Designing an antibody Fv against an Actinomycetota 10 kDa chaperonin

Target, the 10 kDa chaperonin: MIEESRSIDVTLEPLDEFVVVQPVSDETETRAGLILPASATETAPCRTGIVTAVGSDATGVEAGDKVLYPRDAGYDVRLGGIEVKVLKREDLIARIHD

Starting Fv, numbered sequentially along each chain: VH: EVQLQQSGPELVKPGASVKMSCKASGYTPDIYYIHWVKQKPGQGLEWIGYIIIEIGLTKYNEKFKGKATLTSDKSSSTAYMELSSLTSEDSAVYYCARKDGDYYWGQGTLVTVSA VL: DIVMTQSPATLSVTPGDRVSLSCRASQSISFPLHWYRQKSHESPRLLIKYTSKLASGIPSRFSGSGSGSDFTLSINSVEPEDVGVYYCQNGNRTPYTFGSGTKLEIK

Co-folded model of the target and the binder:
């Protein structure tokens, strides 16, 4: 019997002003190693994520940037078991320097 | 607190490849960057690139594209750098560095390329 | 690429002197500008992050200032342990280039 691989190597190339963002796990672990439940962070109005791709018209950010974006903006997309967010560049609020 | 332990020195011949490691210990958040920096003897610092451990995303200084390859093993919190097609110009100390409030630097890996 | 130009290349001082080290970016950067000191045979150590914030454990005699393309590291009263090479680094955009360094020596 041949088991089908469930991992698919798919790369999104966003068009125009769109960007692909991989959400950073909600802050479930503090600096001291305390693990917070996911429910404590799910209502935050904004999320943090890593830009993984940018469209040709998405200026002012690049792949690898850590960004802040509204939780409800854009579209949730699941790729090979990894959830990403596809957003317009204009929905990104800030670049995070930590 | 956070510490970065790099692999030991390497003595290699021209044309070979070398792979070095940088292991983070202590508190490690889900998403963090490991930067790599080159320093030739008696010279300044050159930024090579970074890798984001959790997702494997890499960014390279164009000068090092094709020379350096950055990889990671999330389960062991270890970043790797492979240098290919070694020449005497690659003889240097290679540092890894991670930011956690402050930048923390590894102790460096000496690579010596000798015929 | 953003070129970081440091001056002077070498600075020879007497303990207790007040010194300033210059770092100029070839393009305006916001505030992600970092300063490091590297003592002989050691890894670099972060002194100042984000233009003006002291790193943990760094004495208050160190301070940073500047904006845009011109940045300064100041040491209010140099101590013998401050001998080393000082580097600035562009933290704004990749490649995160370093300056060529300023060597601080004691006369």
């Amino acid at each position: 019997m041949i088991e089908e691989s469930r991992s698919i190597d798919v790369t999104l190339e966003p068009l125009d002003e769109f960007v692909v963002v991989q959400p950073v796990s909600d802050e479930t672990e503090t600096r001291a190693g305390l693990i917070l439940p996911a429910s404590a962070t799910e209502t935050a109005p904004c999320r943090t994520g890593i830009v993984t791709a940018v469209g040709s018209d998405a200026t002012g950010v690049e792949a690898g940037d850590k960004v802040l974006y509204p939780r409800d903006a854009g579209y949730d997309v699941r790729l090979g078991g990894i959830e990403v967010k596809v957003l317009k560049r204009e929905d990104l609020i800030a670049r995070i320097h930590d | 607190e956070v510490q970065l332990q790099q692999s030991g020195p390497e003595l290699v011949k021209p044309g070979a490849s070398v792979k070095m490691s940088c292991k983070a210990s202590g508190y490690t958040p889900d998403i963090y960057y490991i930067h790599w920096v080159k320093q030739k003897p008696g010279q300044g610092l050159e930024w090579i690139g970074y890798i984001i451990i959790e997702i494997g995303l890499t960014k390279y200084n164009e000068k090092f594209k094709g020379k350096a390859t950055l990889t990671s093993d999330k389960s062991s919190s270890t970043a790797y750098m492979e240098l290919s097609s070694l020449t005497s110009e690659d003889s240097a100390v290679y540092y890894c560095a991670r930011k956690d409030g402050d930048y923390y630097w590894g102790q460096g890996t000496l690579v010596t390329v000798s015929a | 690429d953003i070129v970081m130009t440091q001056s002077p290349a070498t600075l020879s001082v007497t303990p207790g002197d007040r010194v300033s080290l210059s770092c100029r970016a070839s393009q305006s950067i916001s505030f992600p500008l970092h300063w490091y000191r590297q003592k002989s045979h050691e890894s670099p150590r972060l002194l100042i992050k984000y233009t003006s914030k002291l790193a943990s454990g760094i004495p208050s005699r160190f301070s940073g200032s500047g904006s845009g393309s011109d940045f300064t590291l100041s040491i209010n009263s140099v101590e013998p342990e401050d001998v080393g090479v000082y580097y600035c680094q562009n933290g704004n955009r990749t490649p995160y280039t370093f300056g060529s360094g300023t060597k601080l020596e004691i006369k």

All structures and outcomes here are computed predictions that no measurement has verified.

VL Pro32Gln is likely detrimental to binding, relative to the starting design. The proline, in CDR-L1, rests against target His97, whereas with glutamine the Fv has no reliable placement. A flexible, polar amide may be a poor substitute for a nonpolar surface here.

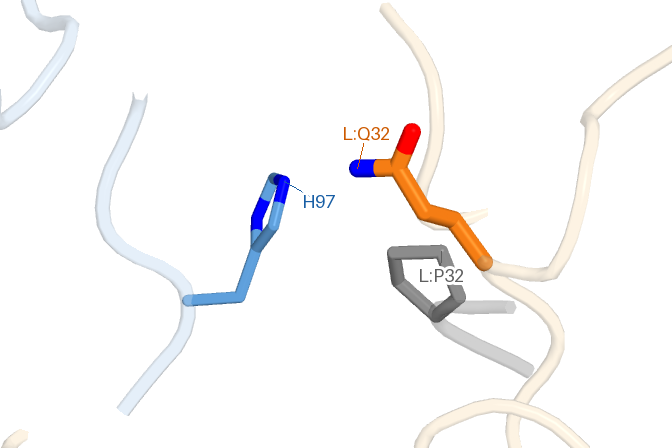
VL Pro32Gln beside target His97, with the old side chain gray, the new one orange and target residues blue. Each close-up shows one of several predicted models, with close polar atoms joined by dashes; the description keeps to bonds found in a majority of the models.

When VL Pro32Leu is modeled, the complex is stabilized, and this variant becomes the current lead. Leucine keeps the contact with target His97, and the Fv shifts. New hydrogen bonds link VH Tyr50 to the backbone of target Ala63, VL Asn92 to target Arg95, and the VL Thr94 backbone to target Glu62. The benefit may come from how the larger nonpolar side chain seats the whole Fv.

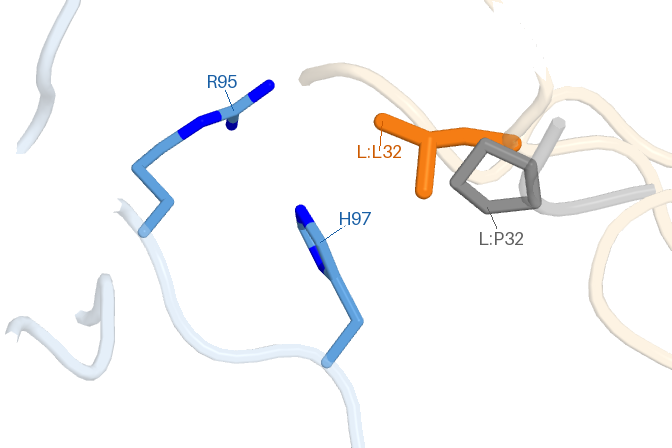
VL Pro32Leu with target Arg95 and His97.

With VH Tyr33Asn, predicted affinity worsens sharply. This CDR-H1 tyrosine hydrogen-bonds to the backbone of target Gly64, and without it the model cannot place the Fv with confidence. Asparagine can form hydrogen bonds too, but it probably lacks the reach and bulk needed here.

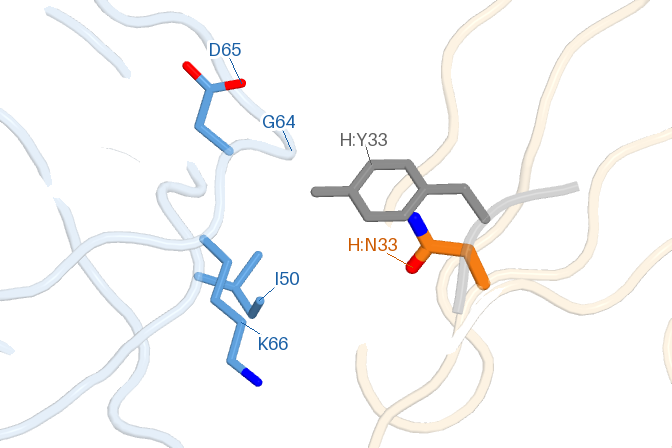
VH Tyr33Asn with target Ile50, Gly64, Asp65 and Lys66.

Should VH Ile55Leu and VL Leu32Thr be adopted together, the target is expected to be held much more weakly. VH Ile55, in CDR-H2, lies against target Gln22 and Ile50, while VL Leu32 meets target His97. The variant has no dependable binding arrangement. Altered branching at VH 55 or a smaller, more polar residue at VL 32 could each spoil the fit, and their effects cannot be separated.

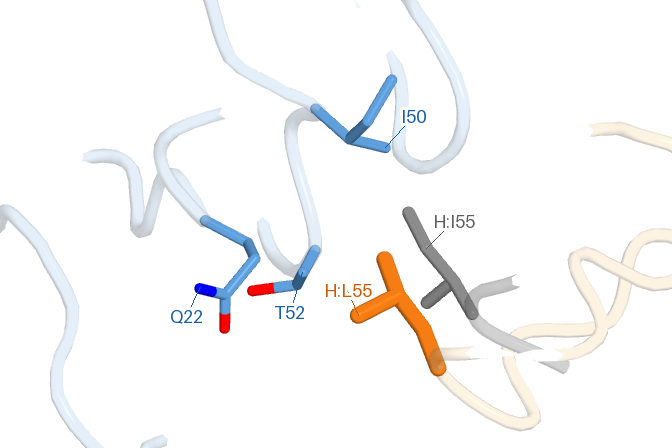
VH Ile55Leu with target Gln22, Ile50 and Thr52.

VL Asn92Asp is likely to benefit binding greatly, and it is carried into the current lead. The CDR-L3 asparagine hydrogen-bonds to target Arg95 through both its backbone and its side chain. Aspartate keeps the backbone bond and turns the side-chain contact into a salt bridge. Since the two residues have almost the same shape, the negative charge facing the arginine is the probable source of the gain.

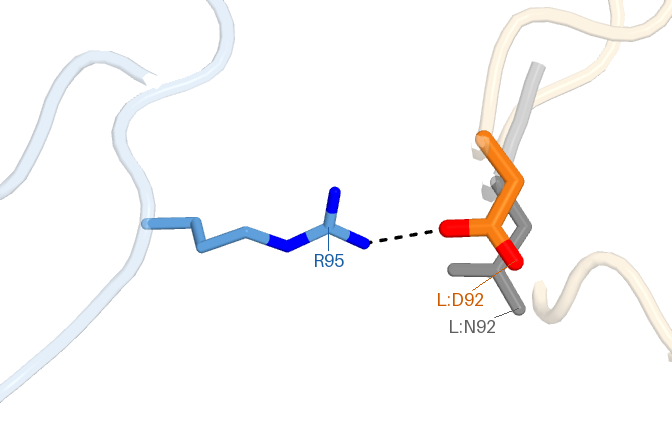
VL Asn92Asp with target Arg95.

When VH Lys59Val and VL Arg93Tyr are modeled together, the complex is stabilized, and both join the current lead. In CDR-H2, valine gives up the lysine's salt bridge with target Glu62 and its hydrogen bond to the target Ala63 backbone, and only grazes that alanine. In CDR-L3, the arginine scarcely reaches target Glu62, but tyrosine lies against target Gly60, Glu62 and Arg95 and hydrogen-bonds to the Gly60 backbone and to Arg95. VH Tyr50 also settles against target Gly64, and VH Lys99 regains a hydrogen bond to the target Asp98 backbone. The tyrosine's new contacts are a plausible explanation, though the gain belongs to the pair.

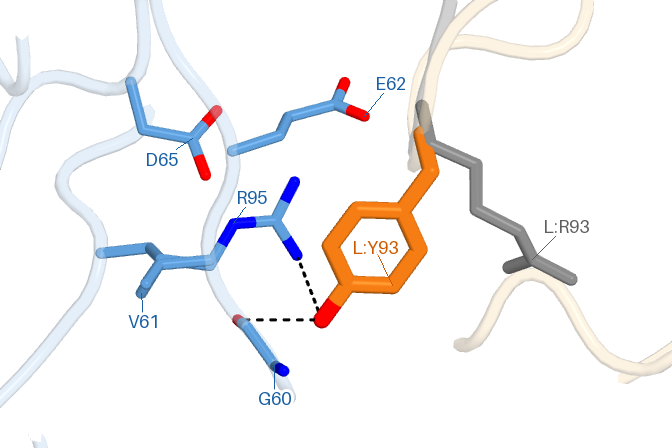
VL Arg93Tyr with target Gly60, Val61, Glu62, Asp65 and Arg95.

With VL Asp92Gln, predicted affinity drops steeply. Glutamine loses the salt bridge and backbone hydrogen bond to target Arg95, merely brushing that residue and target Glu62. VH Lys99 also loses its hydrogen bond and salt bridge with target Asp98, and VL Tyr93 its bond to target Gly60. The short, charged aspartate seems to hold other parts of the interface in register.

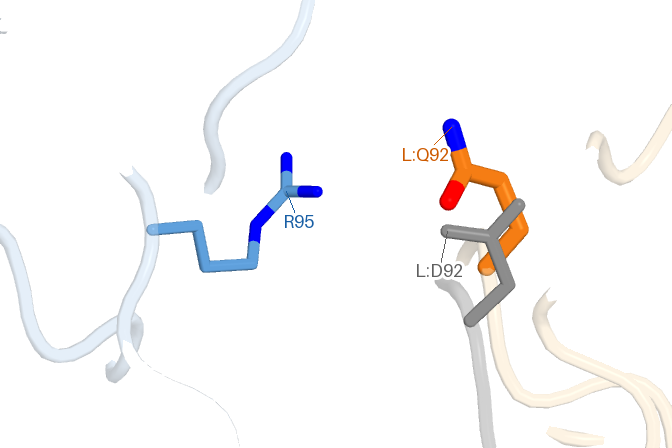
VL Asp92Gln with target Arg95.

Should VL Tyr50Phe and VL Tyr93Leu be adopted, the model expects a weaker hold on the target. Phenylalanine, in CDR-L2, still contacts target His97 and Asp98, but has no hydroxyl to bond to the Asp98 backbone. Leucine touches only target Glu62, giving up the tyrosine's contacts with target Gly60 and Arg95. The VH Lys99 hydrogen bond to target Asp98 also goes. Both replacements remove polar contacts that a nonpolar side chain cannot supply, so either could contribute.

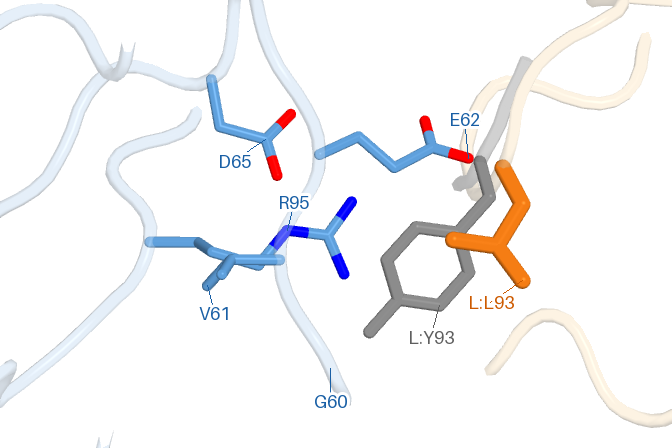
VL Tyr93Leu with target Gly60, Val61, Glu62, Asp65 and Arg95.

The combination of VH Tyr27Glu and VL Tyr50Ser is likely very detrimental to binding, relative to the current lead. VH Tyr27, in CDR-H1, only skims target Arg31, and glutamate finds no lasting partner despite its complementary charge. Serine keeps a hydroxyl at VL 50 but appears too short to reach target His97 or Asp98. VL Tyr93 also loses target Gly60, and VH Lys99 its hydrogen bond to target Asp98. The contacts point toward VL 50, but neither replacement is tested alone.

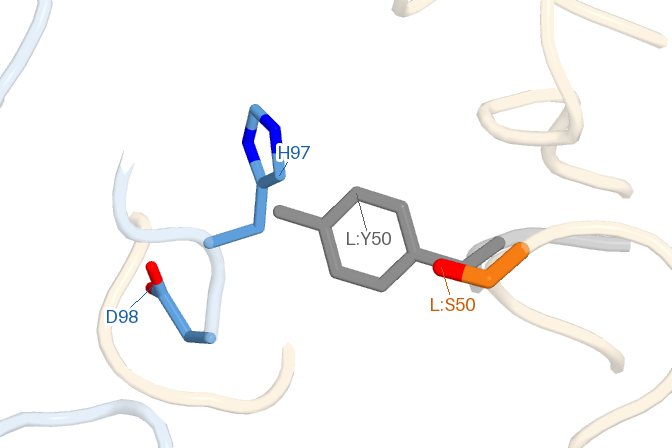
VL Tyr50Ser with target His97 and Asp98.

When VH Asp100Ala is modeled, the stability of the complex is essentially unaffected, and the current lead stays. This CDR-H3 aspartate forms a salt bridge with target Arg31, while alanine makes no steady contact. The bridge apparently adds little, perhaps because pairing with this loop arginine barely repays the cost of taking both charges away from water.

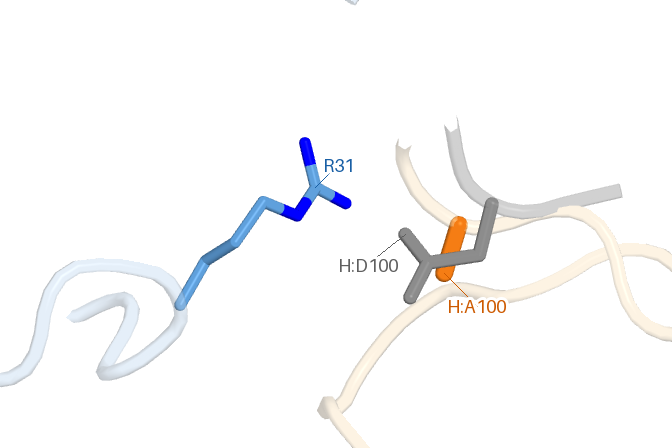
VH Asp100Ala with target Arg31.

With VH Val59Asn, predicted affinity is maintained, and valine remains in the current lead. Asparagine turns a glancing contact with target Ala63 into a hydrogen bond to its backbone, while VH Tyr50 loses its packing against target Gly64. These changes may offset each other, or the position may simply matter little.

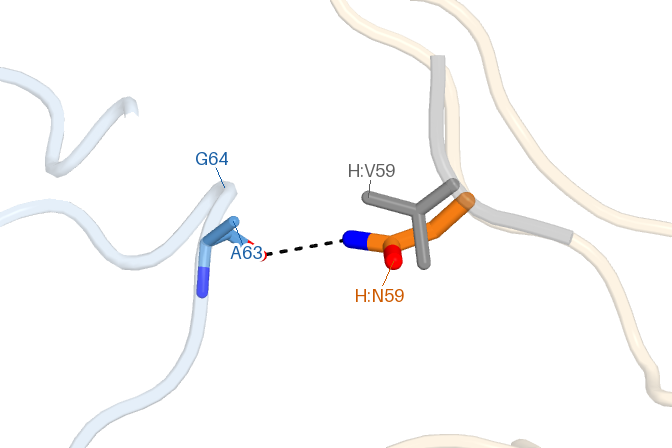
VH Val59Asn with target Ala63 and Gly64.

Should VH Asp100Leu be adopted, the target is predicted to be held about as tightly as before, so it is not carried forward. The salt bridge to target Arg31 disappears, and leucine forms no lasting contact in its place. Extra nonpolar surface seems to have nothing to rest on here.

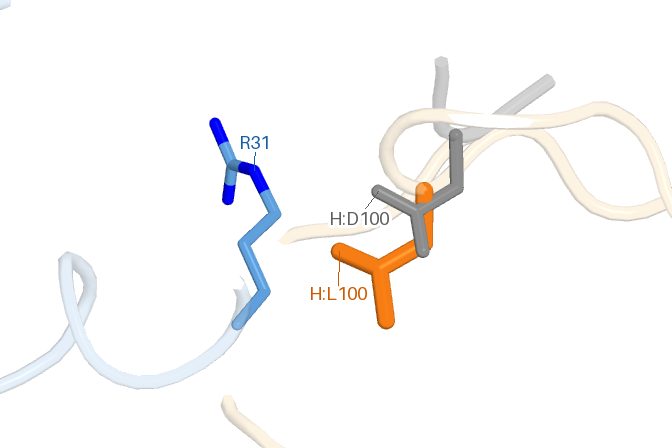
VH Asp100Leu with target Arg31.

VH Ile31Leu is likely unfavorable for binding, compared with the current lead. Both side chains lie against target Ile50 from CDR-H1, so the contacts do not explain the loss. Isoleucine branches closer to the backbone, which might suit the local fit or the shape of the loop better.

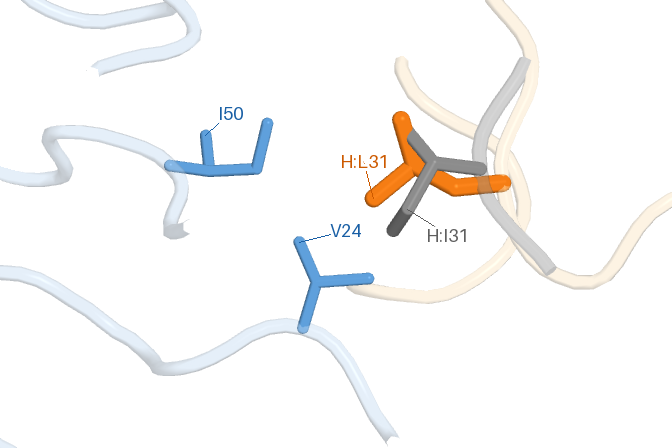
VH Ile31Leu with target Val24 and Ile50.

When VH Tyr27Gln and VH Asp100Trp are modeled together, the complex is strongly destabilized. Neither new residue keeps a steady contact, so the light touch and the salt bridge on target Arg31 are gone, and VL Tyr93 loses its hydrogen bond to target Arg95. Losing the bridge is an unlikely cause on its own, since alanine and leucine are tolerated. Tryptophan may be too bulky, or VH Tyr27 may support its loop in a way that target contacts do not reveal.

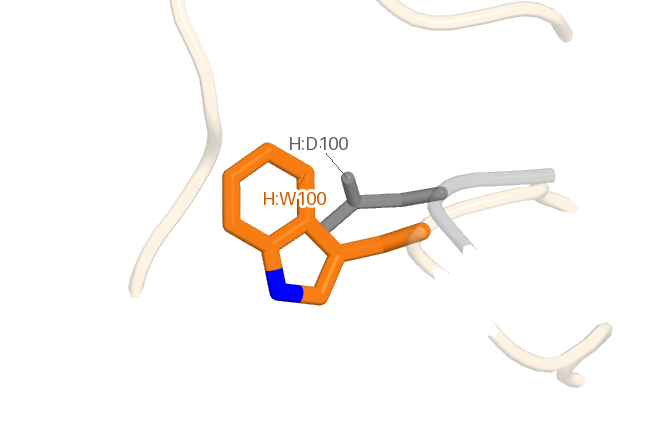
VH Asp100Trp, with the old binder laid onto the new pose and no target residue close enough to be drawn.

With VH Asp100Ser, computed affinity holds about level, and the current lead is unchanged. Serine drops the salt bridge to target Arg31 and makes no stable contact of its own. Together with alanine and leucine, it suggests that this position needs neither charge nor a particular polarity.

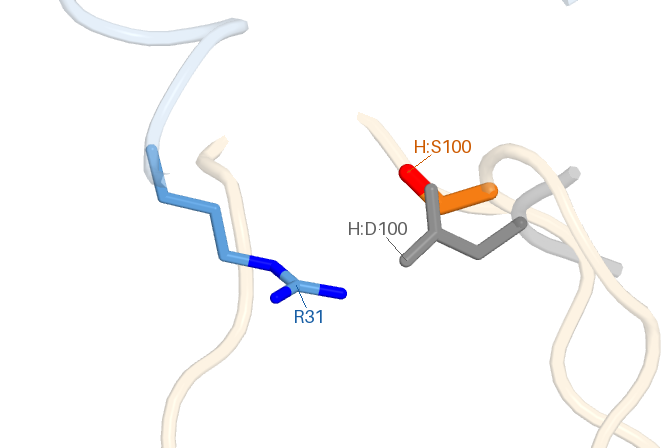
VH Asp100Ser with target Arg31.

Should VL Asp92Tyr be adopted, the target is expected to be held far more weakly. Tyrosine loses the salt bridge and backbone hydrogen bond to target Arg95, and the Fv shifts. As with glutamine, VH Lys99 loses its bonds to target Asp98, and VL Tyr93 its bond to target Gly60. A large, neutral ring apparently cannot stand in for a compact carboxylate.

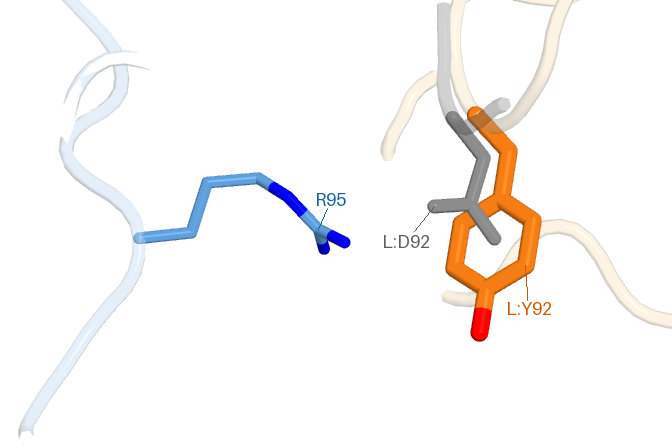
VL Asp92Tyr with target Arg95.

The best design overall carries VH Lys59Val with VL Pro32Leu, Asn92Asp and Arg93Tyr. It has a confidently modeled interface and is predicted to bind far better than the starting design.

Final Fv: VH: EVQLQQSGPELVKPGASVKMSCKASGYTPDIYYIHWVKQKPGQGLEWIGYIIIEIGLTVYNEKFKGKATLTSDKSSSTAYMELSSLTSEDSAVYYCARKDGDYYWGQGTLVTVSA VL: DIVMTQSPATLSVTPGDRVSLSCRASQSISFLLHWYRQKSHESPRLLIKYTSKLASGIPSRFSGSGSGSDFTLSINSVEPEDVGVYYCQNGDYTPYTFGSGTKLEIK

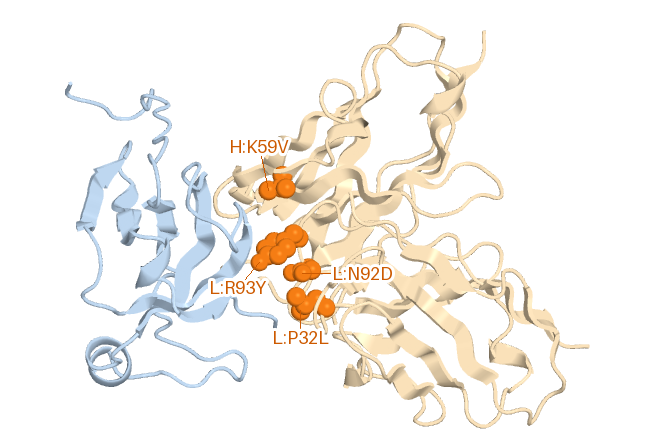
The final complex, with the target pale blue, the binder pale orange and side chains that differ from the start shown as orange spheres.

The predictions favor a binder that grips target Arg95, His97 and Asp98 together with the stretch from Gly60 to Gly64. The clearest preference is for aspartate at VL 92, facing target Arg95, where asparagine, glutamine and tyrosine all fare worse. At VL 32, leucine suits target His97 better than proline or glutamine. Tyrosines at VL 50 and VL 93 appear to supply useful packing and hydrogen bonds, although that evidence comes from paired replacements. VH Lys99 pairs with target Asp98 and VL Thr94 with target Glu62, but neither is varied.

Elsewhere in VH, the predictions favor tyrosine at 33, reaching the target Gly64 backbone, and isoleucine at 31, against target Ile50. Keeping VH Ile55 and Tyr27 is prudent, though neither is changed alone. VH 59 accepts valine or asparagine, and VH 100 accepts alanine, leucine or serine in place of aspartate. VH Asp30 sits near the like-charged target Glu27, a possible repulsion that remains untested. The changes to avoid are neutralizing VL 92, trading the interface tyrosines for smaller side chains, and treating leucine as interchangeable with isoleucine.